# Reshaping a minibinder's interface with aldehyde-activating protein

The surface this binder covers on aldehyde-activating protein from Hyphomicrobiales is a stretch of beta strands bordered by loops, including the target's C-terminal tail. The binder is a helical miniprotein of 70 residues. All structures and binding outcomes here are computed predictions, and none comes from an experiment.

Target sequence: MMTKFTGGCLCGTVTYSCEIDPPLMMNCHCSDCRKAMGSVHATTMFVPEDSVTIKGYPRTYDHGADSGSNMTKMFCENCGSQLFSKNTSRPGGIGIRAGSVDDPSVIKPMMNIFLSSALPTTPLDPNLPQHQKMPG

Starting binder: GNVNIRELIRELLRAAQRGEDESPEELARYYSPEQIERILKFLAYLGEKYGIDDADEIVDFMFEYMQDFM

Co-folded model of the target and the binder:
């Protein structure tokens, strides 16, 4: 087993390690992402859930997605950092909030999605594929 | 620009299923060989995990799957 990257919450009570380099990493500008993160967008890495080892006990917030899926956001109850998002209707994968990584050099977003909901003032890397919603 | 990343990834997986290891030129302009290899491994993982054999169906599943992790 080989650790590829690590991360955690602000206070350190929830940490994780992941054994693969993320196959996909996206900047999502939708309003749910902006509200969930309290940010202009959310950068999320997508990996198999079994590639991640979590230490500590993140708290959960369950909600419905527009697709009808049951979603779970996971955050540190002590400091509030949101670390993960899961689709509990379709288990097996996990989204990791990229801002939580220990070594930021692993953060290499591959596209901008849901730009239809992006803030008009948000800077964008013009070299990434730009999508108004998901890629078509 | 206005690149259709989903269609390029469909082309990538179709070629891989035929035993070809070339990527579409337009996809290679955005992503390194290492990133493309990671995408292919993840698509293979999803196809096996969910019992999907068709390349286009696997790729469409991946994008719908990840949409719900936001």
């Amino acid at each position: 087993m080989m650790t590829k990257f690590t991360g955690g919450c602000l206070c350190g009570t929830v940490t994780y390690s992941c054994e693969i380099d993320p196959p996909l990493m996206m900047n999502c500008h939708c309003s749910d992402c902006r509200k969930a993160m309290g940010s202009v967008h959310a950068t999320t890495m997508f990996v198999p859930e079994d590639s991640v080892t979590i230490k500590g006990y993140p708290r959960t917030y369950d909600h419905g997605a527009d697709s009808g899926s049951n979603m779970t956001k996971m955050f540190c109850e002590n400091c509030g950092s949101q670390l993960f998002s899961k689709n509990t209707s379709r288990p097996g994968g996990i989204g990791i909030r990229a801002g939580s990584v220990d070594d930021p050099s692993v953060i290499k977003p591959m596209m901008n999605i849901f730009l239809s909901s992006a803030l008009p003032t948000t800077p964008l890397d013009p070299n990434l594929p730009q999508h108004q919603k998901m890629p078509g | 620009g206005n690149v259709n990343i989903r269609e390029l990834i469909r082309e990538l997986l179709r070629a891989a299923q035929r035993g070809e290891d070339e990527s579409p030129e337009e996809l290679a302009r955005y992503y390194s060989p290492e990133q493309i290899e990671r995408i292919l491994k993840f698509l293979a993982y999803l196809g096996e995990k969910y019992g999907i054999d068709d390349a286009d169906e696997i790729v469409d599943f991946m994008f719908e799957y990840m949409q719900d992790f936001m």

Each step makes one or more replacements in the current lead, meaning the best design so far, and is judged against it. The starting binder is the first lead.

## Step 1: Tyr31Glu + Phe69Leu

Tyr31Glu + Phe69Leu underperforms in silico, and the pair is dropped. In a binder loop, Tyr31 lies against target Met110 and hydrogen-bonds to its backbone, whereas glutamate only grazes target Asn127. In helix 4, Leu69 keeps most of phenylalanine's neighbours, exchanging target Gly93 for Met71. Losing the tyrosine's hold is a plausible cause, but the two replacements cannot be judged separately.

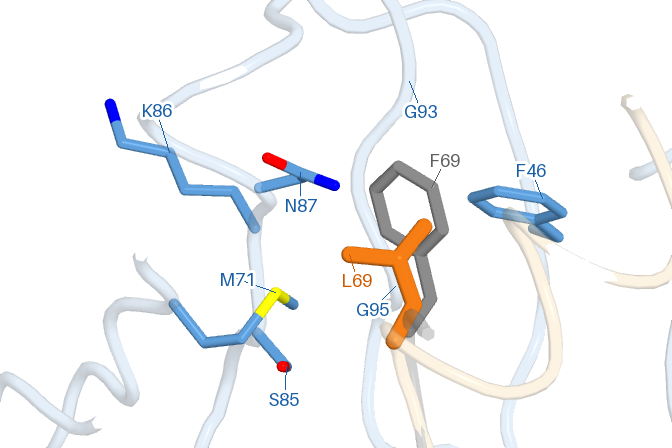
Phe69Leu, with the old side chain in gray, the new one in orange, and target residues including Phe46, Met71 and Asn87 in blue. Dashes in these pictures mark polar contacts in a single prediction; the text goes by what most predictions agree on, which may be fewer bonds.

## Step 2: Phe61Tyr

The predicted effect of Phe61Tyr is negative, so the starting binder remains the lead. This helix 4 position skims the target, near its Arg90 with phenylalanine and its Pro91 with tyrosine. Elsewhere, binder Arg38 loses its salt bridge to target Asp21, but the local contacts do not explain the result.

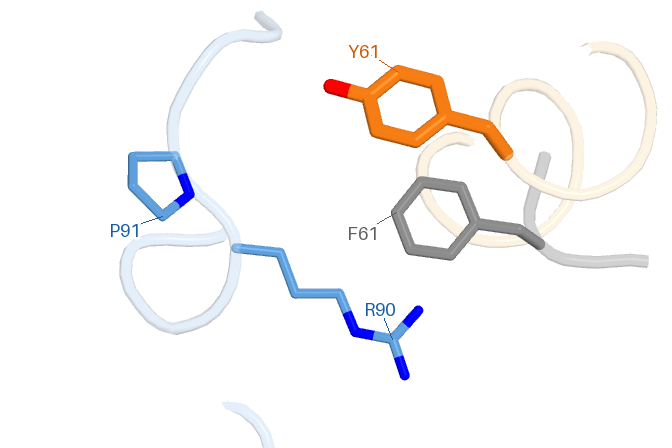
Phe61Tyr beside target Arg90 and Pro91.

## Step 3: Asp68Asn

Asp68Asn underperforms the current lead in silico and is not kept. From helix 4, binder Asp68 hydrogen-bonds to target Ser67, Ser69 and Asn87 and touches target Met71. Asparagine retains only the interactions with Asn87. The two side chains are nearly the same size, which suggests that the serine hydroxyls prefer a charged carboxylate to a neutral amide.

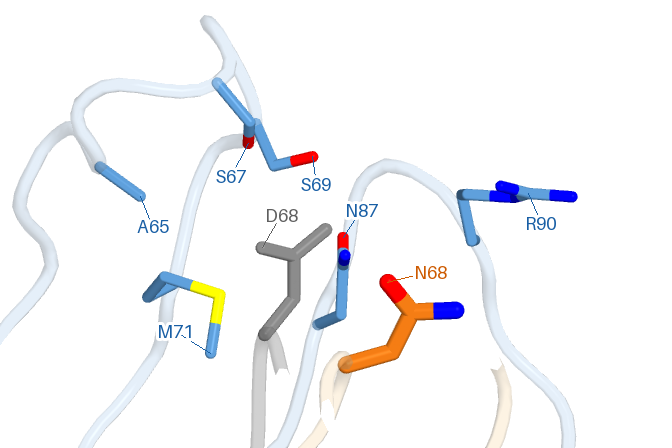
Asp68Asn with target Ser67, Ser69, Met71 and Asn87.

## Step 4: Phe69Met

For Phe69Met the predicted effect is positive, and this design becomes the current lead. Methionine meets the same target residues as the ring (Phe46, Lys86, Asn87, Gly93 and Ile94) and keeps the backbone hydrogen bond to target Ser85. Binder Tyr50 and Tyr65 gain hydrogen bonds to the backbone of target Arg90, while binder Asp68 and Met70 lose theirs to target Asn87 and Arg97, respectively. A flexible hydrophobic chain may let the binder settle better against the target's Arg90 loop.

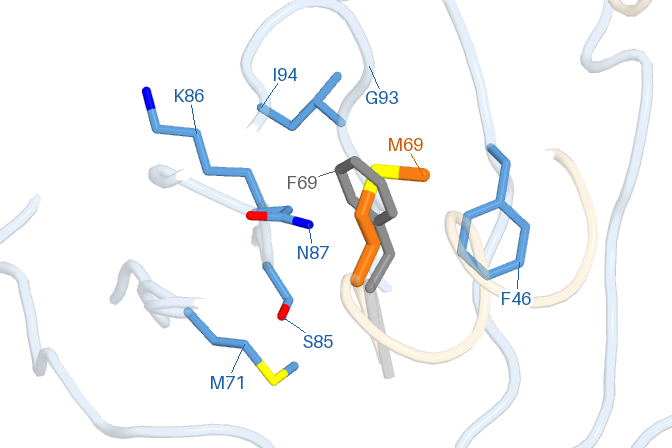
Phe69Met among target Phe46, Lys86, Asn87 and Ile94.

## Step 5: Lys49Arg

Lys49Arg makes little predicted difference, and the lead keeps lysine. Both side chains reach from helix 3 to target Gly92, and arginine adds a hydrogen bond to the backbone of target Pro91. That bond may simply replace one with water, giving little net benefit.

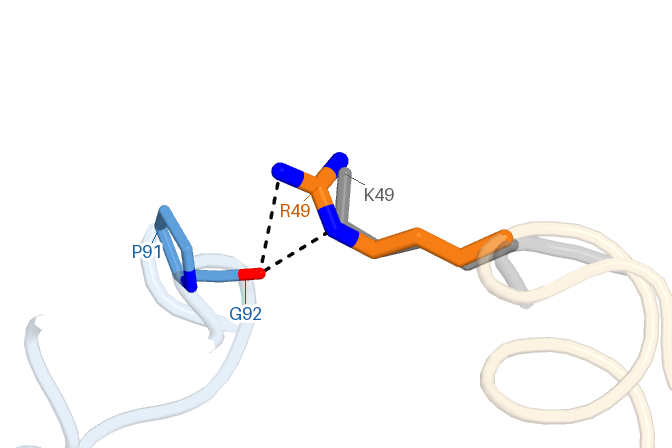
Lys49Arg next to target Pro91 and Gly92.

## Step 6: Met66Glu

Met66Glu has a strongly negative predicted effect and is discarded. Binder Met66, in helix 4, rests on a hydrophobic patch formed by target Leu24, Met26 and Phe46. Glutamate loses the Met26 contact and brings a charge against the other two. The likely cost is stripping water from a carboxylate without giving it a polar partner.

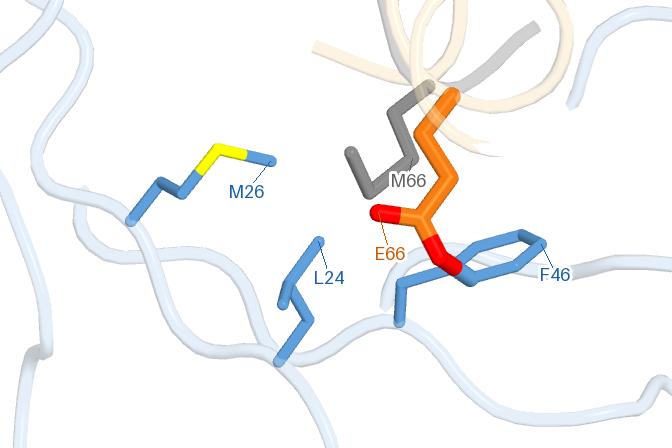
Met66Glu facing target Leu24, Met26 and Phe46.

## Step 7: Asn4Ile + Tyr65Phe

In silico, Asn4Ile + Tyr65Phe underperforms by a wide margin, leaving the lead unchanged. Binder loop residue Asn4 only brushes target Gly136, and isoleucine finds no lasting contact. In helix 4, Tyr65 hydrogen-bonds to the target backbone at Arg90 and Gly93. Phenylalanine loses those bonds and lies against target Val47 and Gly93. The missing hydroxyl is the likelier cause, although this pair does not isolate it.

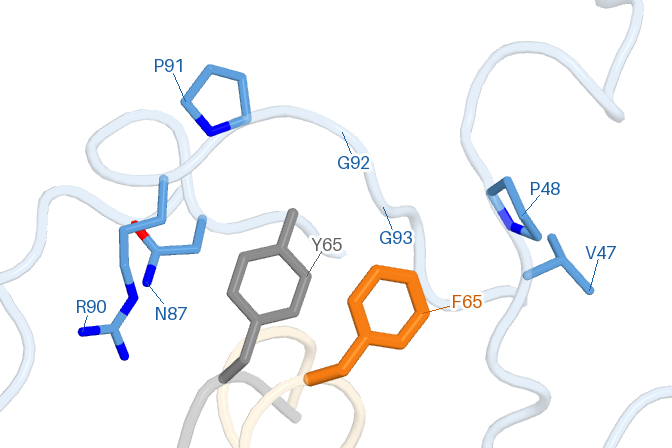
Tyr65Phe with target Val47, Arg90 and Gly93.

## Step 8: Met69Phe + Met70Phe

The predicted effect of Met69Phe + Met70Phe is negative, so both methionines stay. Binder position 69 keeps the same partners. At the binder's C terminus, Phe70 still touches target Met26, Cys28, Cys33, Phe46 and Ile113 and adds Thr44, but the backbone hydrogen bond from position 70 to target Ser85 disappears. Undoing step 4 could account for the decline, so the effect of Phe70 itself is uncertain.

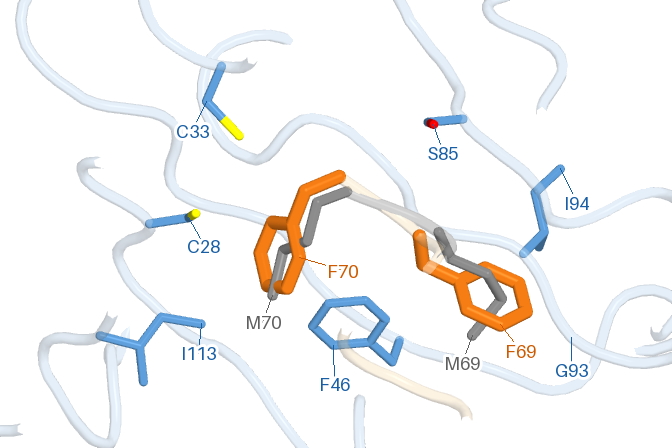
Met69Phe + Met70Phe among target Cys28, Cys33, Phe46, Ile94 and Ile113.

## Step 9: Tyr45Phe + Met66Val

Tyr45Phe + Met66Val outperforms the current lead in silico, and both replacements are carried forward alongside Met69. In helix 3, Phe45 gives up tyrosine's hydrogen bond to the backbone of target Gly92 and rests on that glycine and target Pro48. Binder Val66 no longer reaches target Leu24 but still covers Met26 and Phe46, while binder Phe42 picks up target Val47. Unlike glutamate, valine keeps this patch nonpolar, which probably explains why it is accepted. Either replacement, or both, could supply the gain.

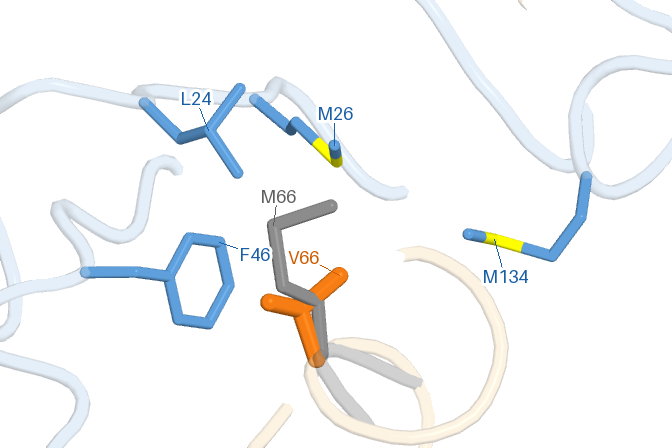
Met66Val with target Leu24, Met26, Phe46 and Met134.

## Step 10: Met70Gln

Met70Gln is roughly neutral in silico and is not adopted. Glutamine at the binder's end keeps target Cys28, Phe46 and Ile113 but loses Met26 and Cys33. Its backbone hydrogen bonding shifts from target Lys73 and Ser85 to Arg97. A terminal residue may have enough freedom to accommodate a polar group by rearranging.

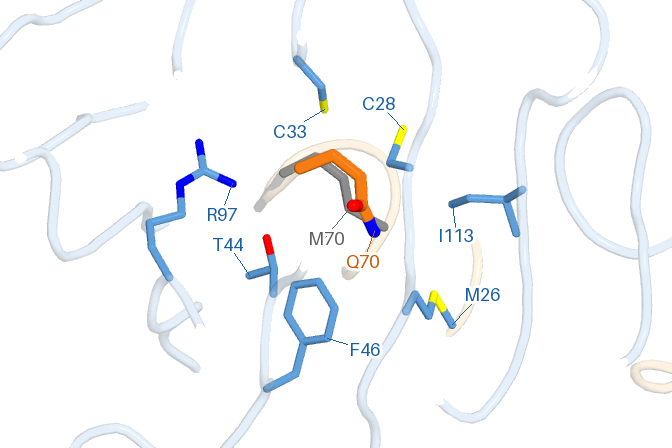
Met70Gln near target Met26, Cys28, Phe46, Arg97 and Ile113.

## Step 11: Tyr65Gln

With Tyr65Gln, the predicted effect is sharply negative, and tyrosine stays. Glutamine makes only glancing contact with target Asn87, Arg90 and Gly93, losing both the ring's packing and the hydrogen bonds to the target backbone. Read with step 7, this suggests that the site wants a hydroxyl held out on a rigid ring. Glutamine is polar but shorter and more flexible.

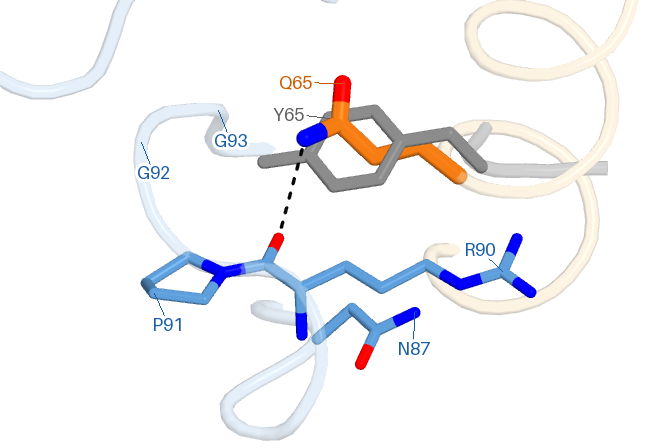
Tyr65Gln beside target Asn87, Arg90 and Gly93.

## Step 12: Lys49Arg + Met70Gln

Lys49Arg + Met70Gln comes out about level in silico, so the current lead stands. Binder Arg49 again hydrogen-bonds to the backbone of target Pro91. Binder Gln70 touches target Cys28 and Ile113 and bonds through its backbone to target Arg97, this time without the Phe46 contact. Two individually neutral replacements show no sign of helping each other.

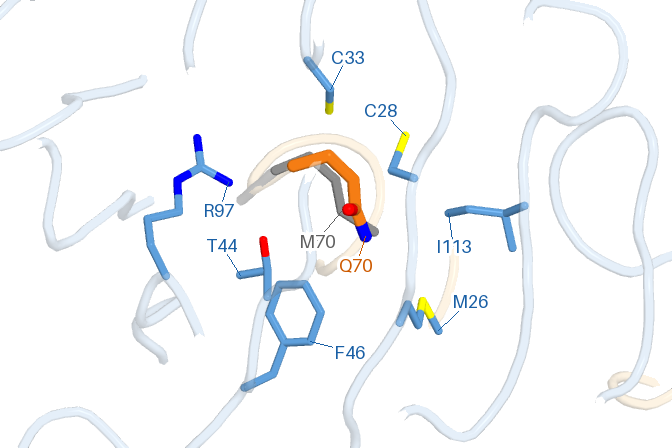
Met70Gln with target Cys28, Phe46, Arg97 and Ile113.

## Step 13: Phe63Ser

Phe63Ser underperforms heavily in silico and is rejected. From helix 4, the Phe63 ring spans target Met26, Met111, Met134 and Pro135, linking the strands to the tail. Serine retains only a faint contact with Met134. Methionine side chains mould well around aromatic rings, and a small polar residue probably leaves this hydrophobic pocket unfilled.

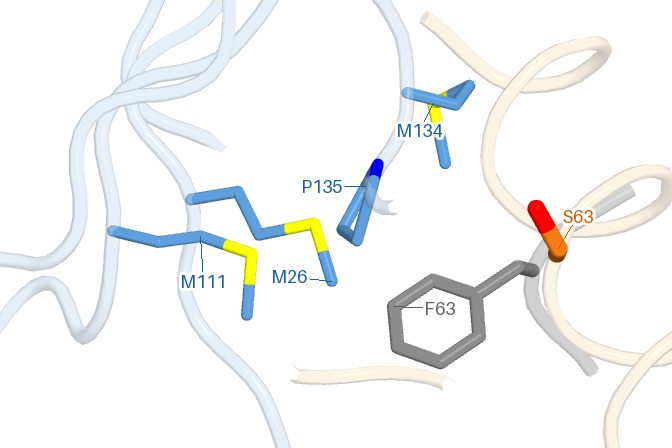
Phe63Ser among target Met26, Met111, Met134 and Pro135.

## Step 14: Arg38Ile + Gln67Arg

Arg38Ile + Gln67Arg has a negative predicted effect, and neither is kept. In helix 3, Arg38 forms a salt bridge with target Asp21. Isoleucine trades this for packing along target Pro22, Pro23 and Leu24. In helix 4, Arg67 touches target Phe114 and Met134, just as glutamine does. The lost salt bridge may be responsible, but so may the new charge beside nonpolar residues.

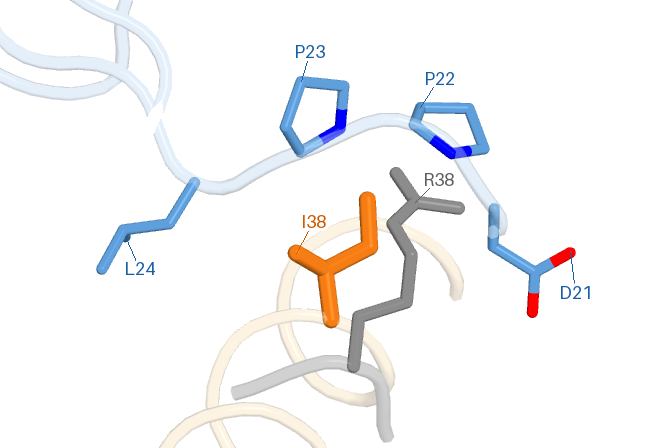
Arg38Ile alongside target Asp21, Pro22, Pro23 and Leu24.

## Step 15: Arg38Lys

Arg38Lys leaves the prediction essentially unchanged, and the lead retains arginine. Lysine preserves the salt bridge to target Asp21 and the contact with target Pro23. Together with step 14, this is consistent with a site that wants a positive charge on a long side chain, whichever group carries it.

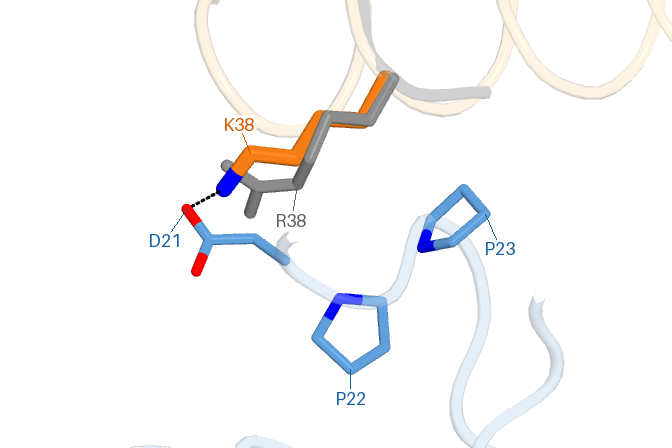
Arg38Lys next to target Asp21, Pro22 and Pro23.

## Step 16: Phe45Trp

The predicted effect of Phe45Trp is about neutral, so phenylalanine stays. Tryptophan lies on the same target residues, Pro48 and Gly92. The site appears to have room for a larger ring but offers it no new partner.

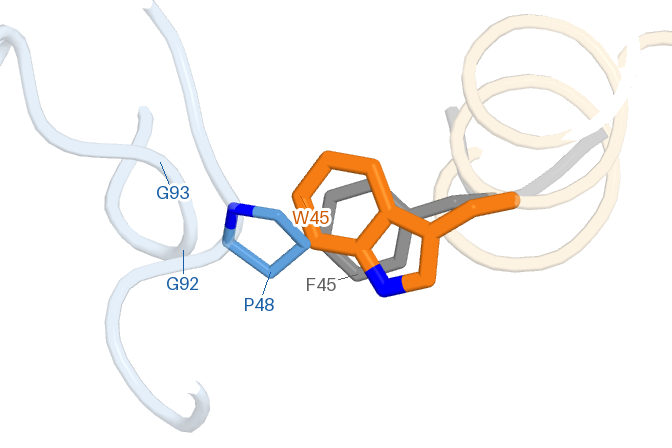
Phe45Trp with target Pro48, Gly92 and Gly93.

## The resulting design

The best design is the one from step 9, carrying Tyr45Phe + Met66Val + Phe69Met. It far outperforms the starting binder in silico, and its interface is predicted with confidence.

Final binder: GNVNIRELIRELLRAAQRGEDESPEELARYYSPEQIERILKFLAFLGEKYGIDDADEIVDFMFEYVQDMM

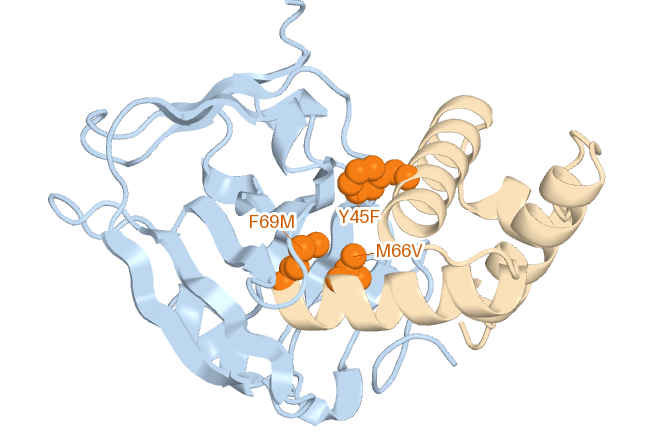
The whole final complex, with the target in pale blue, the binder in pale orange, and the side chains changed by Tyr45Phe + Met66Val + Phe69Met as orange spheres.

## What this target wants from a binder

The predictions favor an interface carried by binder helix 4. Its hydrophobic face has Phe63 in the target's methionine-rich pocket, a nonpolar residue such as valine at 66, and methionine in preference to phenylalanine at 69. Its polar contacts look specific: binder Tyr65 reaches the target backbone at Arg90 and Gly93, and binder Asp68 pairs with target Ser67 and Ser69.

Around that core, the favored designs have arginine or lysine at binder position 38, facing target Asp21, and an aromatic ring at binder position 45, over target Pro48. They also retain binder Tyr31 against target Met110, though the evidence for it comes from a paired replacement. Binder position 49 accepts lysine or arginine, and position 70 methionine or glutamine.

The predictions argue most strongly against glutamate at binder position 66, a small polar residue at 63 and giving up tyrosine at 65. They also disfavor neutralizing binder Asp68 and, for reasons that remain unclear, adding a hydroxyl to binder Phe61.